# A nanobody on the helical face of SdhE

The nanobody covered a mostly helical surface of the FAD assembly factor SdhE from Flavihumibacter solisilvae. This surface combined a hydrophobic patch with several aspartates and a few basic side chains. All structures and outcomes described here were computed, and none was measured in a laboratory.

Target sequence: MDSNKQKIKDIMGYCTISPRMVTILERFFLKIARDEEIKELDDWMHECLEHDQLFDLMIDENRDGSLSAIIPMLRKIANRQAGTESRAKKIMRLLFGENS

Starting nanobody: QVQLVESGGGPVEAGGSLRLSCAASGRISSGYQLAWFRQAPGKEREFLSVLRRYDGRTSIADSVKGRFTMSRDPAKITVYLQMNGLKPEDTAVYYCAAARRLRYPPALEPEEYDDWGQGTQVTVSS

Backbone model:
């Protein structure tokens, strides 16, 4: 049982993350993030405490060599969250009908 | 929500050395920068050095470069200020401060720091 993996899952029950931000996090830990991407990450961390906590846990996982399991998990969560938003927008369009 | 406690101040002769410590606790994450400031009587708080927690990168003010060095305990969230070649003009209250920031260059203004320690007095006799 990886307790940090479970902590990350718990945090993600209270916040969202975009697929783009997962990519930025991956690039950041690979040390290839651009200055603009680091600015986006910094802004994201200031949005709420849960984002700060997630970043701190990822630092721990990276130090322990375990980040390779965390990034795919975050991407799956992000894709699911984005899909849910997209489905809601599609349903609204169907229910309220655009004359097209 | 971050608690900071400075220690290690006191009297010291000119030319001497001191090492200040700042123990951080509370909700301090790797996204924080920890900084040392000082305030001499009748003067504004002066930036001395800053350490980015996430990777340990430091920056130090030109006025103390070569004499002061900032470092951290890798196993703890404690940061240090090693002060060598102390002069009477280094007499001040030394403060530890924390700001939540990843970007470089670091925050240099006191107003950008949300959490402050109580300060520790350094007195350099001539």
């Amino acid at each position: 049982m990886d307790s940090n993996k479970q902590k990350i899952k718990d945090i993600m029950g209270y916040c969202t993350i975009s697929p783009r931000m997962v990519t930025i996090l991956e690039r950041f830990f690979l040390k290839i993030a651009r200055d603009e991407e680091i600015k986006e990450l910094d802004d994201w961390m200031h949005e709420c405490l849960e984002h700060d906590q997630l970043f701190d846990l990822m630092i721990d996982e990276n130090r322990d060599g375990s980040l390779s399991a965390i990034i795919p998990m975050l991407r799956k969560i992000a894709n699911r969250q984005a899909g849910t938003e997209s489905r809601a927008k599609k349903i609204m369009r169907l229910l309220f009908g655009e004359n097209s | 929500q971050v608690q900071l406690v400075e220690s290690g101040g006191g009297p010291v002769e000119a030319g001497g050395s001191l090492r200040l410590s700042c123990a951080a606790s509370g909700r301090i994450s790797s996204g924080y920068q920890l900084a040392w400031f000082r305030q001499a009587p009748g003067k504004e708080r002066e930036f001395l050095s800053v350490l980015r927690r996430y990777d340990g990168r430091t920056s130090i003010a030109d006025s103390v470069k070569g004499r002061f060095t900032m470092s951290r305990d890798p196993a703890k969230i404690t940061v240090y200020l090693q002060m060598n070649g102390l002069k009477p003009e280094d007499t001040a209250v030394y403060y530890c401060a924390a700001a939540r920031r990843l970007r470089y260059p670091p925050a240099l203004e006191p107003e950008e720091y949300d959490d402050w320690g109580q300060g520790t007095q350094v007195t350099v006799s001539s």

Numbering runs sequentially along each chain and follows no antibody scheme. In the starting model, the binder's Ser30 in CDR1 hydrogen-bonded to target Asp56, and Tyr54 in CDR2 lay against target Phe28, Phe55 and Ile59. From CDR3, Arg100 reached target Met45, His46 and Asp52, while Leu102 rested on target Leu41, Asp42, Met45 and Phe55. Every swap was made in the binder, on the best design so far.

## CDR3 and the target's helices

Trial 1 made Arg57→Ser/Arg100→Ser/Ala107→Pro, and computed binding went up. Arg100 had formed a salt bridge with target Asp52 and hydrogen bonds with Met45 and His46, whereas serine only grazed target Asp42 and His46. Meanwhile the binder's Ser30 left target Ile59 and gained hydrogen bonds to Asp52, so removing the arginine may have freed that aspartate for CDR1. Positions 57 and 107 had no lasting contacts, though their contribution could not be excluded. All three swaps were carried forward.

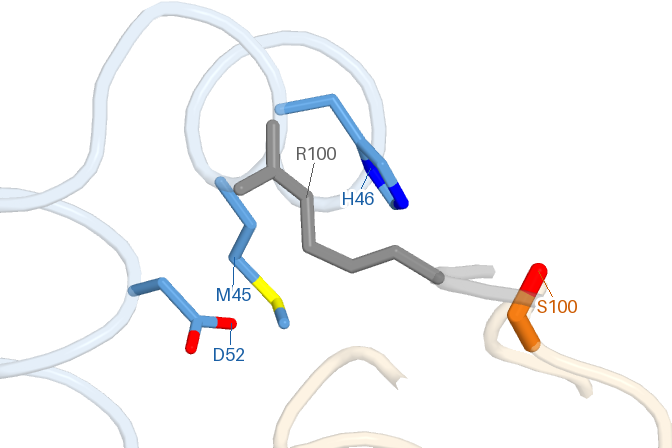
Arg100→Ser, with the old side chain gray, the new one orange, and target Met45, His46 and Asp52 blue. Only one of the repeated predictions is pictured each time, with dashes for its possible hydrogen bonds; some don't hold up in repeat predictions, and the text doesn't count them.

In trial 2, Ser30→Asp/Leu102→Ala/Tyr104→Phe was predicted to weaken binding greatly. The variant had no reliable placement, leaving only the old contacts to reason from. Aspartate at 30 would face target Asp52 and Asp56, alanine would fill less of the hydrophobic patch than leucine, and phenylalanine would remove the hydroxyl from a ring lying on target Phe28 and Ile38.

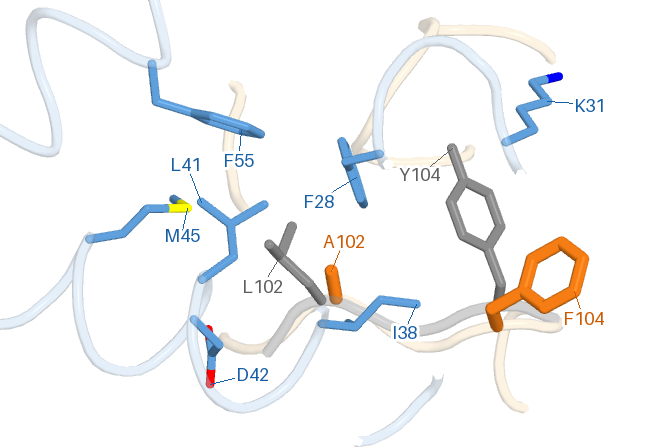
Leu102→Ala/Tyr104→Phe laid onto the earlier pose, near target Phe28, Ile38, Leu41, Met45 and Phe55.

The calculation strongly disfavored Ser57→Arg/Arg101→Phe in trial 3, and gave no trustworthy complex. Arg101 had formed salt bridges with target Asp42 and Asp43, which a phenyl ring cannot do. That seemed the likelier cause, since Ser57 made no stable contact, but the swaps were not separated.

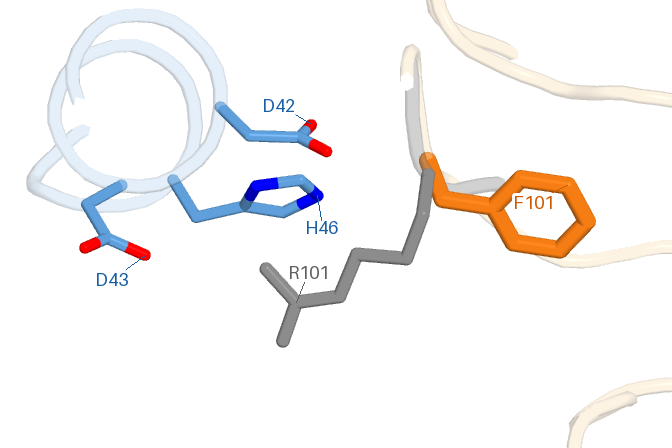
Arg101→Phe beside target Asp42, Asp43 and His46.

## The hydrophobic patch and its acidic neighbors

With Ser29→Lys/Tyr54→Leu in trial 4, computed binding fell sharply and the docking became uncertain. Ser29 had only brushed the target, while Tyr54 had covered target Phe28, Phe55 and Ile59. Leucine is hydrophobic too, but may have lacked the reach and flat face that suit two phenylalanines.

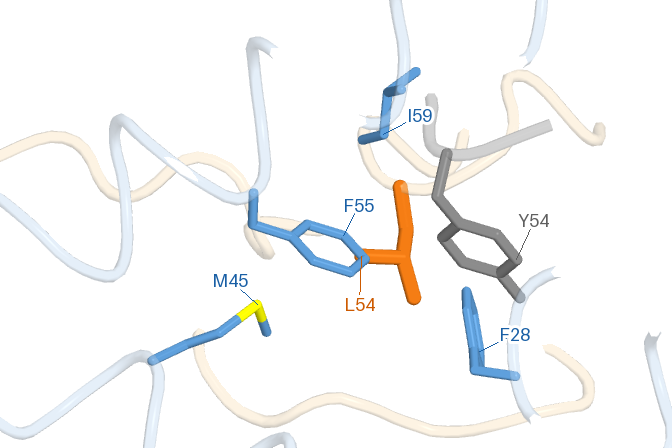
Tyr54→Leu among target Phe28, Met45, Phe55 and Ile59.

Trial 5, Arg53→Asn/Arg101→Ala/Tyr104→Trp, was expected to hurt badly. No dependable pose emerged. Arg53 had paired with target Asp56 and Asp60, so losing it along with Arg101 removed the positive partners of two acidic pairs. Whether the larger tryptophan could fit at 104 remained open.

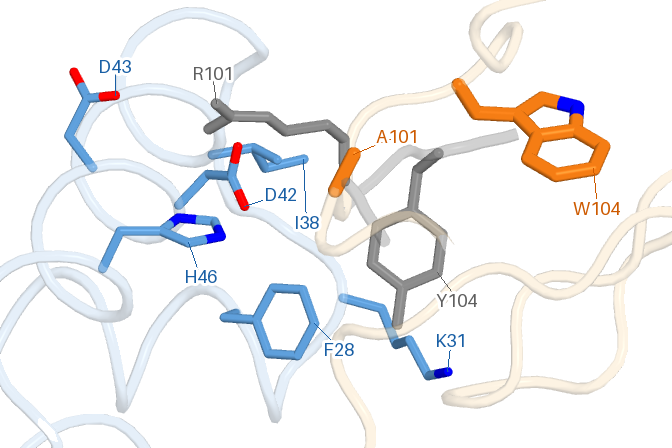
Arg101→Ala/Tyr104→Trp with target Phe28, Ile38, Asp42 and Asp43.

Arg53→Leu/Arg101→Phe, in trial 6, was also predicted to weaken binding severely, again without a credible placement. Only the two arginines changed, which suggested that hydrophobic bulk could not replace charge at one or both positions.

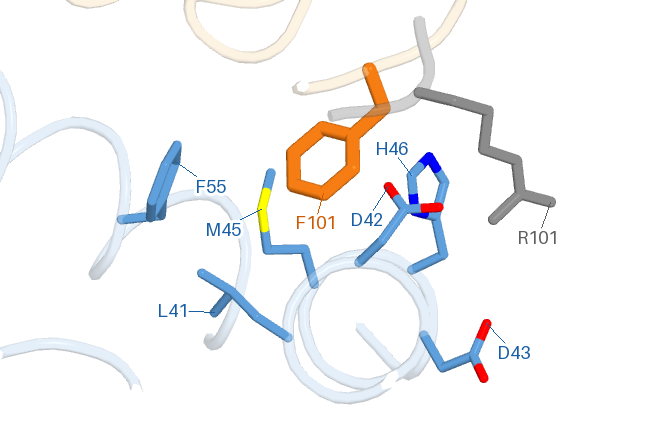
Arg101→Phe laid onto the earlier pose, near target Asp42, Asp43 and His46.

## CDR2 and the edge near target Arg63

Trial 7 introduced Arg52→Gln/Gly56→Asp, which the calculation favored. Position 52 had no persistent contact before or after. The binder's new Asp56 just reached target Arg63, where glycine had made no contact, and Tyr104 gained a hydrogen bond to the backbone of target Phe28. A less positive CDR2 may have sat more comfortably near Arg63. This became the best design so far.

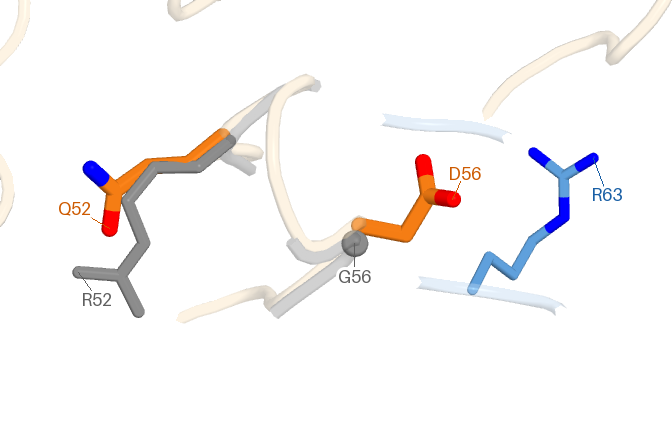
Arg52→Gln/Gly56→Asp with target Arg63.

Trial 8 combined Ser30→Glu/Arg53→Tyr/Asp56→Glu, and computed binding dropped steeply. Glu30 lost serine's hydrogen bonds to target Asp52, and Tyr53 stayed on target Ile59 without the salt bridges to Asp56 and Asp60. Glu56 did pair with target Arg63, and the binder's Tyr32 picked up target Met45, Asp52 and Phe55, but these gains apparently fell short of the losses.

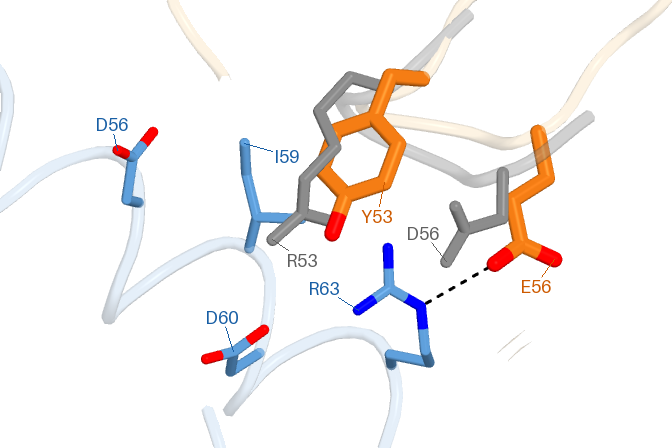
Arg53→Tyr/Asp56→Glu facing target Asp56, Ile59, Asp60 and Arg63.

Gln52→Arg/Ser100→Ala, trial 9, was expected to hurt. Position 52 remained out of contact, and alanine skimmed target Asp42 and His46 as serine had, so the local contacts offered no explanation. Farther away, the binder's Tyr104 lost its hydrogen bond to target Phe28.

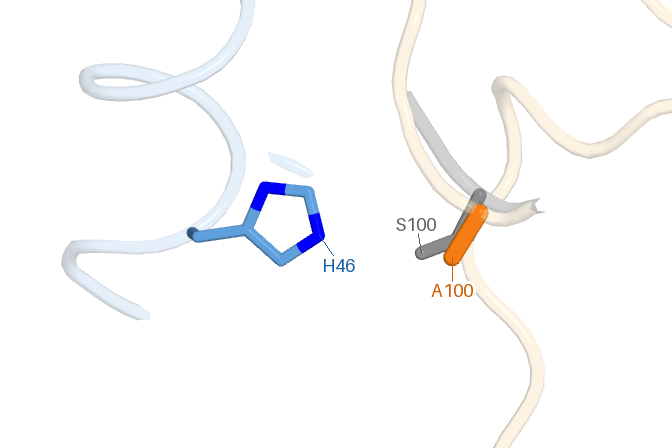
Ser100→Ala next to target His46.

## CDR3 between target Phe28 and Asp43

Trial 10 made Tyr54→Lys/Arg101→Ser/Tyr104→Phe and was heavily disfavored by the calculation, with no convincing pose. Each swap had a plausible cost. Lysine brought charge to the hydrophobic patch, serine could not form salt bridges with target Asp42 and Asp43, and phenylalanine lacked the hydroxyl that probably bonded to the backbone of target Phe28.

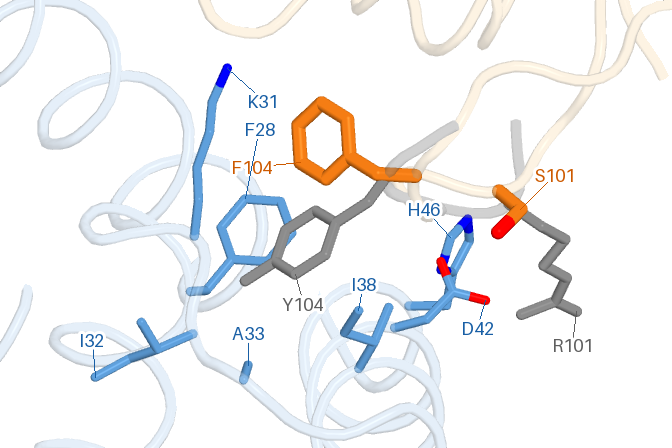
Arg101→Ser/Tyr104→Phe laid onto the earlier pose, with target Phe28, Lys31, Ile38 and Asp42.

In trial 11, Gly31→Ala/Arg101→Val sent computed binding far down. Valine kept only a glancing contact with target Asp42 and neither salt bridge, while Ala31 lost glycine's faint contact with target Met45 and Phe55. The binder shifted, and its Ser29 and Tyr32 replaced Ser30 on target Asp52. Either the missing charge or the added methyl could have moved it.

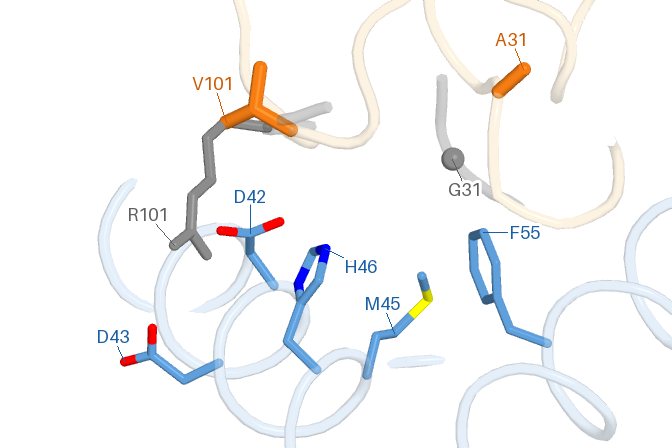
Gly31→Ala/Arg101→Val with target Asp42, Asp43, Met45, His46 and Phe55.

Trial 12, Arg53→Met/Tyr104→Gln, was predicted to weaken binding by a wide margin. Methionine held none of arginine's contacts. Glutamine still touched target Ile38 but gave up Phe28 and Lys31, presumably for want of a broad ring. The binder's Ser30 again ceded target Asp52 to Ser29.

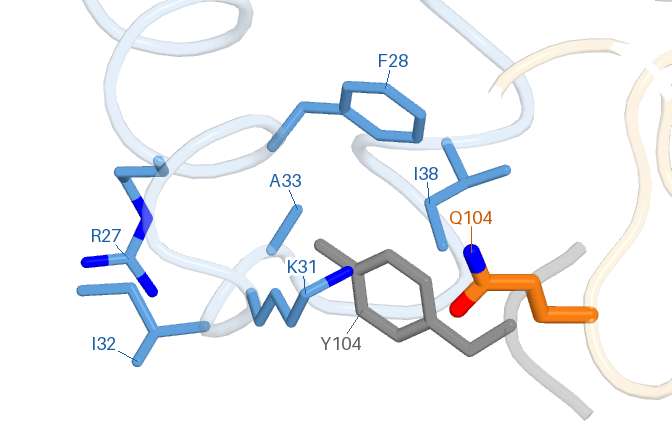
Tyr104→Gln near target Phe28, Lys31, Ala33 and Ile38.

Pro105→Glu stood alone in trial 13 and was predicted to strengthen binding. Neither residue held a contact with the target, and the binder's Tyr54 lost target Ile59, so the contacts did not explain the gain. Replacing proline may have relaxed the loop beside Tyr104, or the charge may have acted at a distance. The swap was kept.

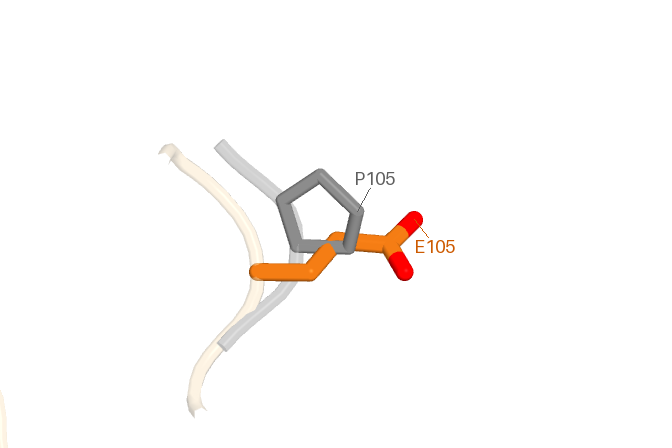
Pro105→Glu, with no target residue close enough to draw.

## CDR1 beside target His46 and Asp52

Trial 14 paired Ser29→Lys/Asp55→Gln, and computed binding went down. Lysine settled against target His46, where serine had lightly touched Met45, His46 and Asp52. Neutral Gln55 lost the salt bridge to target Lys31, and the binder's Asp56 lost its bridge to target Arg63. Gains elsewhere, including Tyr54 returning to target Ile59, evidently did not compensate.

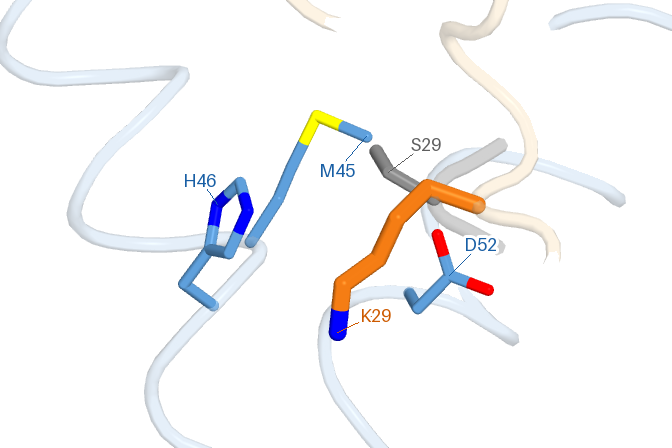
Ser29→Lys beside target Met45, His46 and Asp52.

Ser30→Arg/Ser100→Arg/Tyr104→Arg, in trial 15, was expected to hurt greatly. Arg30 lay on target His46 instead of bonding to Asp52, and Arg100 did not recover its original salt bridge. Arg104 found target Asp35 but left Phe28 and Lys31, while the binder's Arg53 lost target Ile59 and Asp60. Even on this acidic surface, extra positive charge seemed a poor substitute for fit.

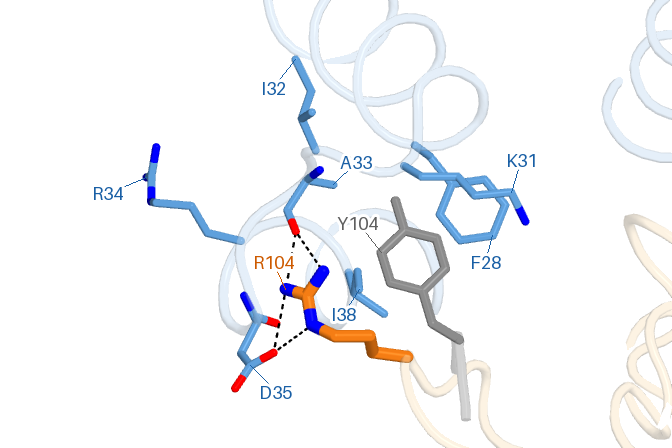
Tyr104→Arg with target Phe28, Lys31, Ala33, Asp35 and Ile38.

Trial 16 tested Ser29→Lys by itself, and the calculation disfavored it. Lysine again leaned on target His46 and formed no salt bridge. Confining a long, charged side chain without a partner may have cost more than the contact returned, which could also account for part of trial 14.

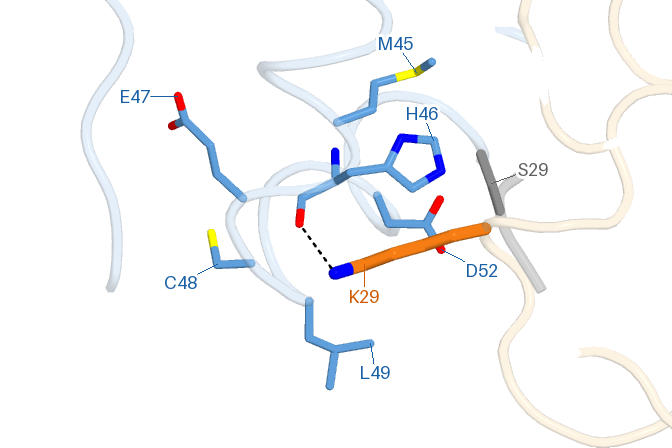
Ser29→Lys near target Met45, His46, Glu47 and Asp52.

## The whole interface

The best design overall came from trial 13 and was predicted to bind far better than the start. It carried Arg52→Gln/Gly56→Asp/Arg57→Ser/Arg100→Ser/Pro105→Glu/Ala107→Pro, and its interface was modelled with confidence.

Final nanobody: QVQLVESGGGPVEAGGSLRLSCAASGRISSGYQLAWFRQAPGKEREFLSVLQRYDDSTSIADSVKGRFTMSRDPAKITVYLQMNGLKPEDTAVYYCAAASRLRYEPPLEPEEYDDWGQGTQVTVSS

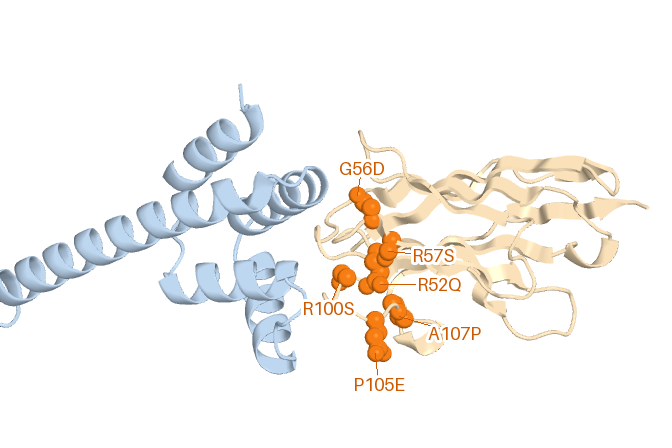
The final complex, with the target pale blue, the binder pale orange and the side chains that differ from the start as orange spheres.

The predictions favored hydrophobic and aromatic side chains over the target's nonpolar patch. The binder's Leu102 and Tyr54 shared target Phe28 and Phe55, while Tyr104 lay on target Phe28, Lys31 and Ile38 and hydrogen-bonded to the backbone of Phe28 and Ala33. Around them, the favored pattern was a small hydrogen-bonding Ser30 at target Asp52, a positive Arg53 at target Asp56 and Asp60, and aspartates at binder positions 55 and 56 forming salt bridges with target Lys31 and Arg63. Arg101 also looked worth keeping: every variant without it fared far worse, although its bridges to target Asp42 and Asp43 were not among the final contacts.

The calculation disfavored lysine at binder position 29 and variants that put charge at 30, removed it from 53, 55 or 101, shortened Leu102, or replaced Tyr54 or Tyr104. Only the swaps at 29 and 105 were tested alone, so the other preferences remained inferences. The predicted gains all came from leaving the hydrophobic contacts' side chains in place and adjusting the loops around them.